# An antibody Fv against a pentapeptide repeat protein

The target is a pentapeptide repeat-containing protein from Rhodospirillales.

Target sequence: MAREKSAKARDLLRVLADHHAWIQDSNQGARANLNNLNLSDMVMPGSKLQNADMAGADFSGADLSGSDLTNANLVRASLHGTNLKDADLSGADLSDVDLRGAILTGARLDGADLWRANLMGCVISPSALHKALSCKSK

Starting Fv, numbered sequentially along each chain: VH: QVQLVQSGAEVKKPGASVKVSCKAFGYTFEDYVMHWVRQAPGQGLEWVGWIFPLLLVRNYAQKFQGRVTMTRDTSISTAYMELSRLRSDDTAVYYCARGALSPIDIDIWGQGTMVTVSS VL: DIQMTQSPSSVSASVGDRVTIACRASESIDDEVNWYQQRPGKAPQLLIYAANTLQSGVPSRFSGSGSGTDFTLTINSLQPEDFATYYCQQSDDATFTFGGGTKLEIK

In silico complex, binder last:
């Protein structure tokens, strides 16, 4: 069976370094494009990934705790079993995302788009989930 | 001149932890990956993992998941590797090594740090 | 992880000999193989990267070849300083894997 092309470490690090530069000064670097990359099991706590394009990326089992994912594009991404403790997902596009078993303790989801997200078995408080889905109390 | 200088030899008992340091000279520390590779006496090289200091991104060999932690202090250009719950088969020389070819392939090695685990 | 199988585990040779060391990857990796030399009591040193590119300062008697799964390191006209252990290593994915090593001894 042909192996799905996994992310080569050198390509990933280049993209992340360019994104870091871009966050500091938009005239430097480039906004990250990590679309469809296999980033499973990566240890990336506290990552600066705001505004990154990560559609279809596989973060299964990764550690993204404390990361800034604000306004990131995560459409159709896999976050299966991902550690998102204290991550900031505010404004992120999480449409069609796989969040099964994800740890969302302390995560911020204000304004995130959870259209058709799969949250089966994730770790999140009932009040946080209620708020994230903009549900009404009555 | 690019150089990696590691902390001195350590003797530990089983169950303890060890933290090895690697200070970088002669280049912009945070822009390059730092690998950790170990070598048990009379044995071959075994990759432990890498850390990218700029963004604190890390990838560990599966064998060490849950026991190894790689950190850094960019203000003093120093990388660290901590290995916990030590056992006798962790006895090895531990090397740090810079990934400067296409930024990850190893080109420069530290001198090595002997870690001995015995009761 | 990609496994690297290195052969032979040791070889005895004389100064002036031609020596070839083989390394096989468990799955196809383009040219993402490096070769290292480790002299007794010293840290490893990079010899060859990207399968066939000599690192700066490495003598031309060293050469690398191969792609896909089968790679070789060749030393033409062996010199006394070449008696060391040689390792191949893959860097095709985000993990690194070394071969078991080949010890080159004087005959």
């Amino acid at each position: 069976m042909a192996r799905e092309k996994s992310a080569k470490a050198r390509d990933l690090l280049r993209v992340l370094a360019d994104h870091h530069a871009w966050i500091q000064d938009s005239n430097q670097g480039a906004r990250a494009n990590l679309n469809n990359l296999n980033l499973s099991d990566m240890v990336m706590p506290g990552s600066k990934l705001q505004n990154a394009d990560m559609a279809g990326a596989d973060f299964s089992g990764a550690d993204l705790s404390g990361s800034d994912l604000t306004n990131a594009n995560l459409v159709r991404a896999s976050l299966h079993g991902t550690n998102l403790k204290d991550a900031d997902l505010s404004g992120a596009d999480l449409s069609d995302v796989d969040l099964r078993g994800a740890i969302l303790t302390g995560a911020r989801l204000d304004g995130a788009d959870l259209w058709r997200a799969n949250l089966m078995g994730c770790v999140i408080s009932p009040s946080a989930l209620h708020k994230a889905l903009s549900c009404k109390s009555k | 001149q690019v150089q990696l200088v590691q902390s001195g030899a350590e003797v530990k008992k089983p169950g303890a932890s060890v933290k090895v340091s690697c200070k970088a000279f002669g280049y912009t520390f945070e822009d390059y990956v730092m690998h950790w590779v170990r070598q048990a006496p009379g044995q071959g090289l075994e990759w432990v993992g890498w850390i990218f200091p700029l963004l604190l991104v890390r990838n560990y060999a599966q064998k060490f998941q849950g026991r190894v932690t790689m950190t850094r202090d960019t203000s003093i250009s120093t990388a660290y590797m901590e290995l916990s719950r030590l056992r006798s088969d962790d006895t090895a020389v531990y090397y740090c090594a810079r990934g400067a070819l296409s930024p990850i392939d190893i080109d420069i090695w530290g001198q090595g740090t002997m870690v001995t685990v015995s009761s | 992880d990609i496994q690297m199988t290195q052969s032979p585990s040791s070889v005895s040779a004389s100064v002036g000999d031609r020596v070839t060391i083989a390394c096989r990857a468990s799955e196809s990796i383009d040219d993402e193989v490096n070769w290292y030399q480790q002299r007794p009591g010293k840290a490893p040193q990079l010899l060859i990267y990207a399968a066939n590119t000599l690192q700066s300062g490495v003598p031309s008697r060293f050469s690398g070849s191969g792609s896909g799964t089968d790679f070789t390191l060749t030393i033409n006209s062996l010199q006394p300083e070449d008696f060391a252990t040689y390792y191949c290593q893959q860097s095709d994915d985000a993990t690194f894997t070394f071969g078991g090593g080949t010890k080159l001894e004087i005959k």

All structures and outcomes here are computational predictions, evaluated at the interface rather than measured.

## CDR-H2 and CDR-L3

VH Val57Leu, in CDR-H2, is disfavored by the calculation relative to the starting design, which remains the reference. Valine rests against target Met44, whereas the leucine variant cannot be placed reliably on the target. A longer side chain may fit poorly, but there are no dependable contacts to confirm this.

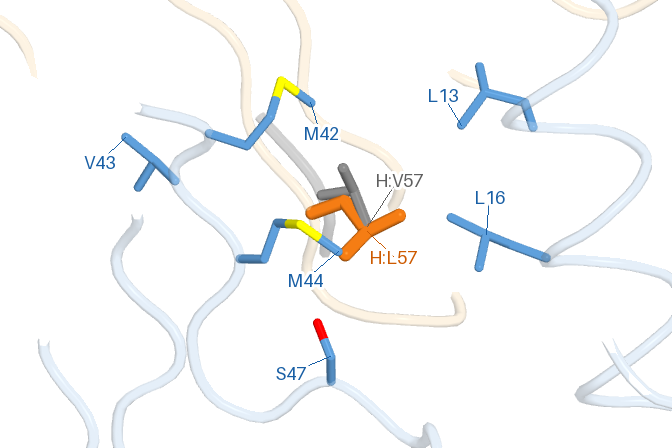
VH Val57Leu near target Leu13 and Met44, with the old side chain gray, the new one orange and target residues blue. The close-ups each come from a single predicted structure, whose polar contacts are dashed; the description keeps to bonds found in a majority of the models.

VH Arg58Tyr together with VL Asp92Ala has a strongly negative predicted effect. In the reference, VH Arg58 forms a backbone hydrogen bond with target Val43, and VL Asp92 in CDR-L3 forms a salt bridge with target Lys8. The variant yields no trustworthy binding geometry, and neither mutation can be blamed alone. Both are dropped.

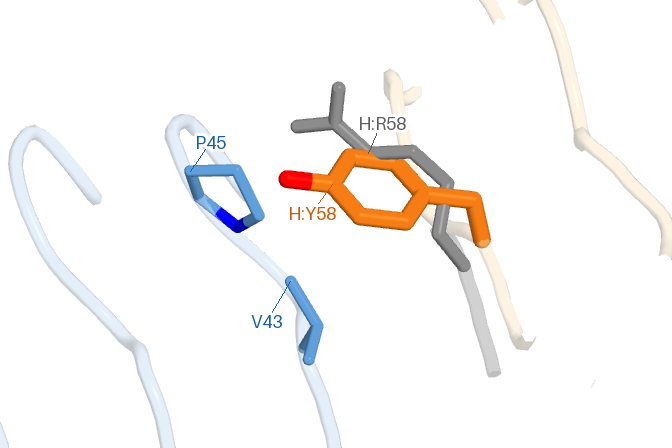
VH Arg58Tyr beside target Val43 and Pro45.

With VH Arg58Met, the modelled interaction gets much stronger, and this variant becomes the reference. Methionine keeps the backbone hydrogen bond and packing with target Val43 but gives up Pro45. Nearby, VH Leu55 gains target Ala17 and VH Val57 gains target Leu13, while VL Asp93 reaches target Ser6. VH Val33, Phe52 and Leu54 lose contacts. A flexible, uncharged side chain may let the loop settle better against this largely hydrophobic surface.

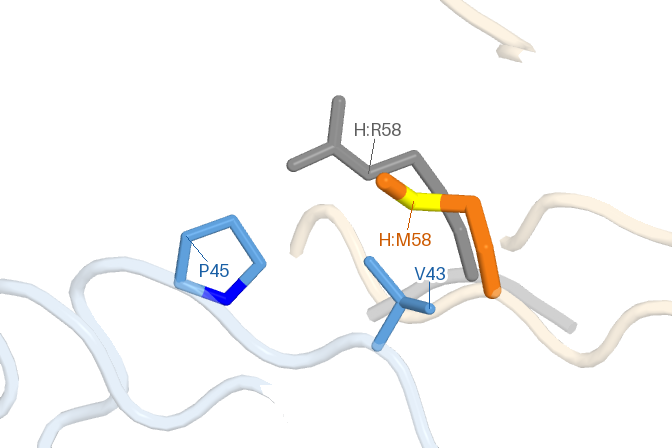
VH Arg58Met beside target Val43 and Pro45.

The calculation disfavors VH Val57Ile combined with VL Asp93Ile, so neither is kept. VH Ile57 retains target Met44 but loses Leu13. VL Ile93 keeps target Ser6 and adds Ala7, Ala9 and Leu12. The broader light-chain contact does not make the pair better, though their separate effects are unknown.

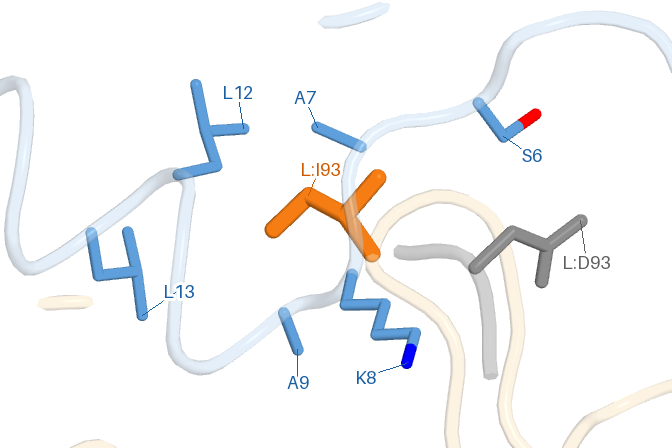
VL Asp93Ile near target Ser6, Ala7, Ala9 and Leu12, with the old binder laid onto the new pose.

VL Asp92Tyr leaves the modelled interaction about the same and is not adopted. The salt bridge to target Lys8 gives way to tyrosine packing against that lysine, perhaps a comparable exchange. VH Leu55 also loses target Ala17, and VH Val57 loses target Leu13, without an evident net cost.

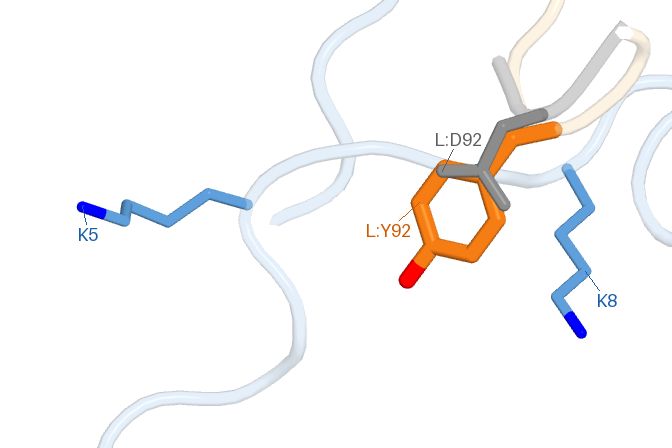
VL Asp92Tyr with target Lys5 and Lys8.

For VH Leu55Val, the predicted effect is negative, and leucine stays. Leucine spans Leu16, Ala17 and His20 on the target helix; the shorter valine misses Ala17, which VH Leu54 picks up. The contacts of VH Val57 with target Leu13 and VL Asp93 with target Ser6 also disappear. Leucine's reach may help seat the loop along the helix.

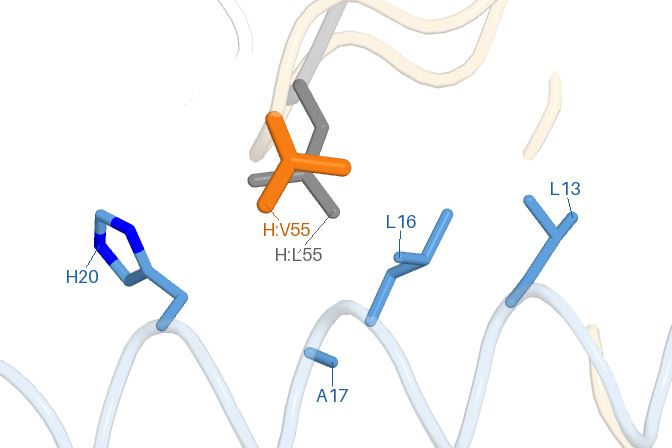
VH Leu55Val against target Leu16, Ala17 and His20.

## CDR-H3 and the light-chain loops

VH Pro103Leu, in CDR-H3, is neutral in the calculation and is not carried forward. Proline touches target Arg10, and leucine extends this to Ala9 and Leu13. Neighboring VH Ile104 loses target Ala9, suggesting that the packing is partly just redistributed.

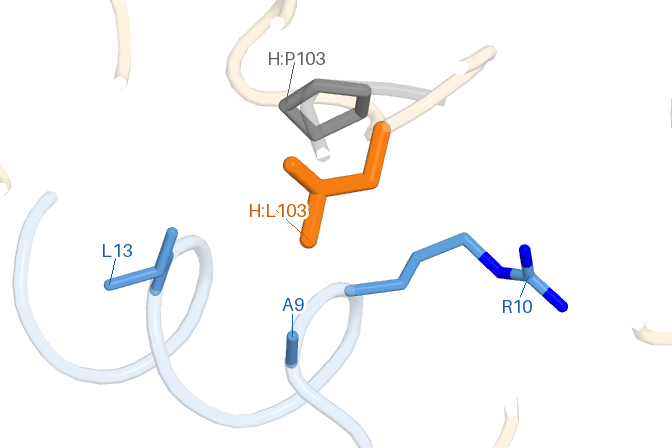
VH Pro103Leu with target Ala9, Arg10 and Leu13.

Pairing VL Glu27Val with VL Asp92Tyr makes little predicted difference, so the reference stands. Their respective salt bridges to target Lys5 and Lys8 vanish. The valine finds no lasting partner, while the tyrosine takes over target Ser6 from VL Asp93. These charge pairs seem dispensable, possibly because water competes for the lysines.

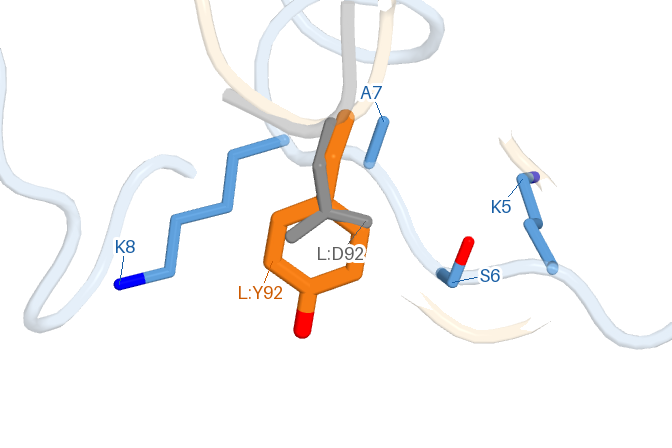
VL Asp92Tyr beside target Lys5, Ser6, Ala7 and Lys8.

VL Ser28Tyr, in CDR-L1, has essentially no predicted effect and is set aside. Serine only grazes target Lys5, and tyrosine makes no persistent contact, consistent with a position at the edge of the site.

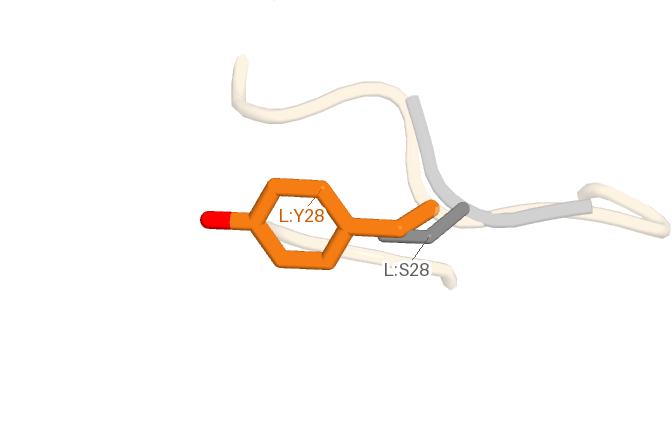
VL Ser28Tyr, with no target residue close enough to be drawn.

## The heavy-chain loops

With VH Asn59Gly, in CDR-H2, the modelled interaction gets weaker, so asparagine is retained. It lies against target Met42, which glycine scarcely reaches. A new backbone hydrogen bond between VL Ser91 and target Arg10 apparently fails to make up for the missing side chain or the added loop flexibility.

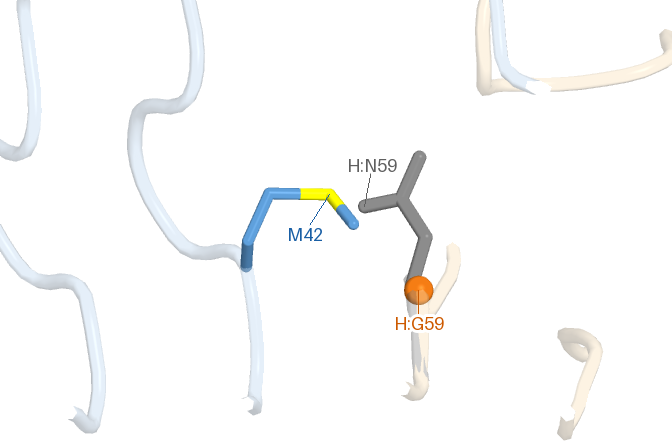
VH Asn59Gly next to target Met42.

VH Leu56Ala is disfavored by the calculation and discarded. Both residues merely brush target Val43, Met44 and Pro45, so direct contacts do not explain the result. VH Leu55 loses target Ala17 and VL Asp93 loses target Ser6, which suggests an indirect effect on how the Fv sits.

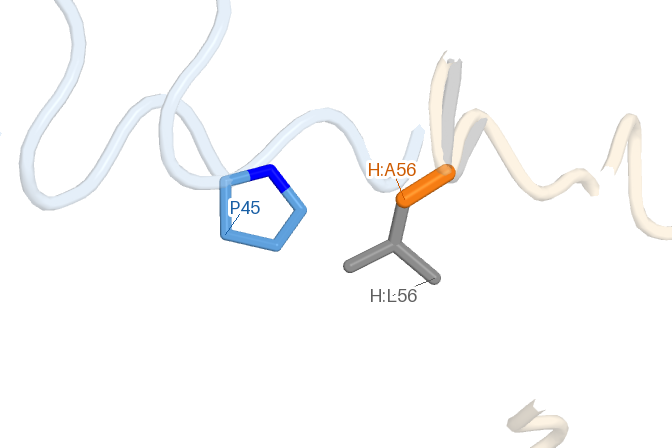
VH Leu56Ala near target Pro45.

VH Phe52Tyr with VH Ala100Pro has a positive predicted effect, and both enter the reference. The CDR-H2 aromatic ring meets target Leu13 before and after, while neither residue at VH position 100 holds a steady target contact. VL Asp93 gains target Lys5, and VH Ile104 loses target Ala9. These shifts offer no clear explanation. Proline might restrain CDR-H3, or the added hydroxyl might suit the ring's surroundings, but neither mutation is tested alone.

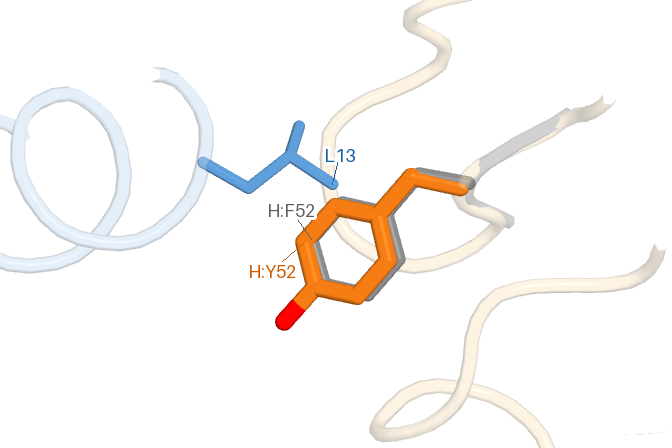
VH Phe52Tyr against target Leu13.

Combining VH Leu55Gly and VH Leu101Tyr makes the modelled interaction much weaker, and both leucines stay. In the reference, VH Leu55 covers target Leu16, Ala17 and His20, and VH Leu101 meets target Leu13. The variant's placement is too uncertain to read contacts from. Removing the side chain at VH position 55 plausibly hurts, as shortening it does, but the tyrosine may also contribute.

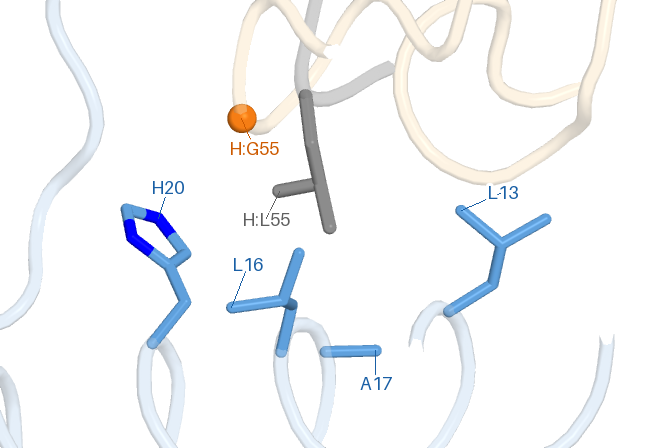
VH Leu55Gly near target Leu13, Leu16, Ala17 and His20.

## CDR-L3, CDR-H2 and CDR-H3

The calculation disfavors VL Asp93His, leaving the reference unchanged. Aspartate contacts target Lys5 and Ser6, whereas histidine keeps only Ser6. VL Asp92 loses its salt bridge to target Lys5 and VH Leu55 loses target Ala17, although VL Asp30 gains a bridge to target Lys8. A small acidic residue may better suit this lysine-bearing stretch.

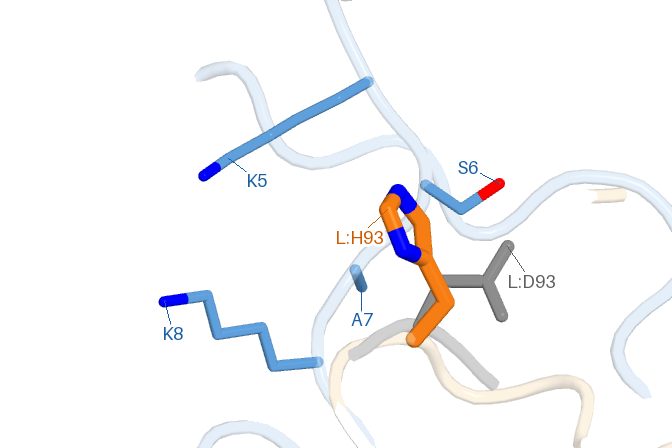
VL Asp93His beside target Lys5, Ser6 and Lys8.

For VH Val57Ile with VH Ile104Asp, the predicted effect is negative, and the pair is dropped. VH Ile57 preserves the contacts with target Leu13 and Met44. VH Ile104 only skims target Arg10, and aspartate forms no stable contact despite its complementary charge. VH Leu101 shifts from target Leu13 to Ala9, VH Leu55 loses target Ala17, and VL Asp92 loses its bridge to target Lys5. Either mutation could be responsible.

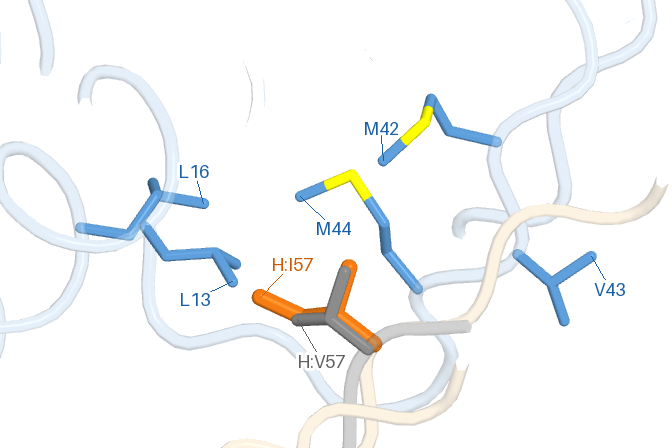
VH Val57Ile among target Leu13, Leu16, Met42 and Met44.

VH Leu56Trp is strongly disfavored by the calculation and is not kept. Like leucine, tryptophan makes only glancing contact with target Val43, Met44 and Pro45. Elsewhere, VH Trp50, Leu55 and Val57 lose target Ala9, Ala17 and Leu13, respectively, while VH Val33, VL Asp30 and VL Asp92 gain interactions. Since both smaller and larger replacements fare worse, leucine may be supporting the shape of CDR-H2.

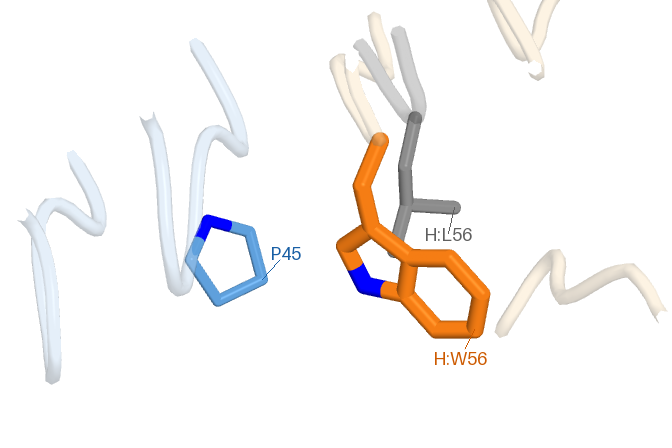
VH Leu56Trp near target Pro45.

VH Ser102Asp plus VH Ile104Tyr leaves the modelled interaction roughly unchanged, and the reference holds. Aspartate loses serine's faint contact with target Arg14, while tyrosine settles against target Ala9 and Arg10. VH Met58 gains target Pro45 and VL Glu27 bridges to target Lys5, but VL Phe96 loses target Ala9. The gains and losses may cancel.

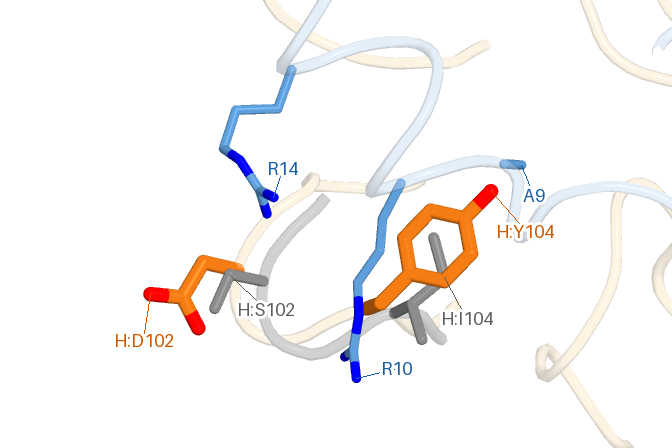
VH Ile104Tyr and VH Ser102Asp with target Ala9, Arg10 and Arg14.

## The whole interface

The best design carries VH Arg58Met, Phe52Tyr and Ala100Pro. The calculation strongly favors it over the start, and its interface is predicted with confidence.

Final sequence: VH: QVQLVQSGAEVKKPGASVKVSCKAFGYTFEDYVMHWVRQAPGQGLEWVGWIYPLLLVMNYAQKFQGRVTMTRDTSISTAYMELSRLRSDDTAVYYCARGPLSPIDIDIWGQGTMVTVSS VL: DIQMTQSPSSVSASVGDRVTIACRASESIDDEVNWYQQRPGKAPQLLIYAANTLQSGVPSRFSGSGSGTDFTLTINSLQPEDFATYYCQQSDDATFTFGGGTKLEIK

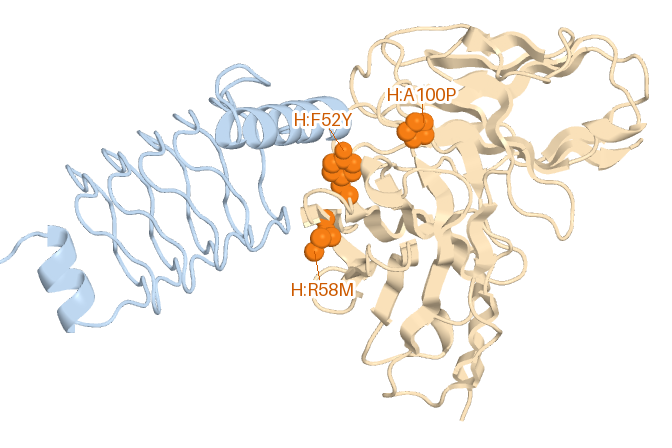
The final complex, with the target pale blue, the binder pale orange and the side chains that differ from the start as orange spheres.

The predictions favor hydrophobic coverage of the target helix around Leu13 and of its Met42 to Met44 loop, chiefly by CDR-H2. That means aromatic residues at VH 50 and 52, leucines at VH 55 and 101, and a compact valine at VH 57. Along the target loop, they favor methionine over arginine at VH 58, with its backbone bond to target Val43 intact, and asparagine over glycine at VH 59. Leucine is preferred at VH 56 despite little direct contact, and VH Tyr52 and Pro100 are supported only as a pair.

In the model, the light chain meets target Lys5, Lys8 and Arg10 with acidic residues: VL Glu32, Asp92 and Asp93. Aspartate is preferred at VL 93, while VL 92 tolerates tyrosine. The predictions argue against trimming VH 55, 56 or 59 and against enlarging VH 56 or 57, and they show no net reward for the bulkier residues tried at VH 103, VH 104 and VL 28.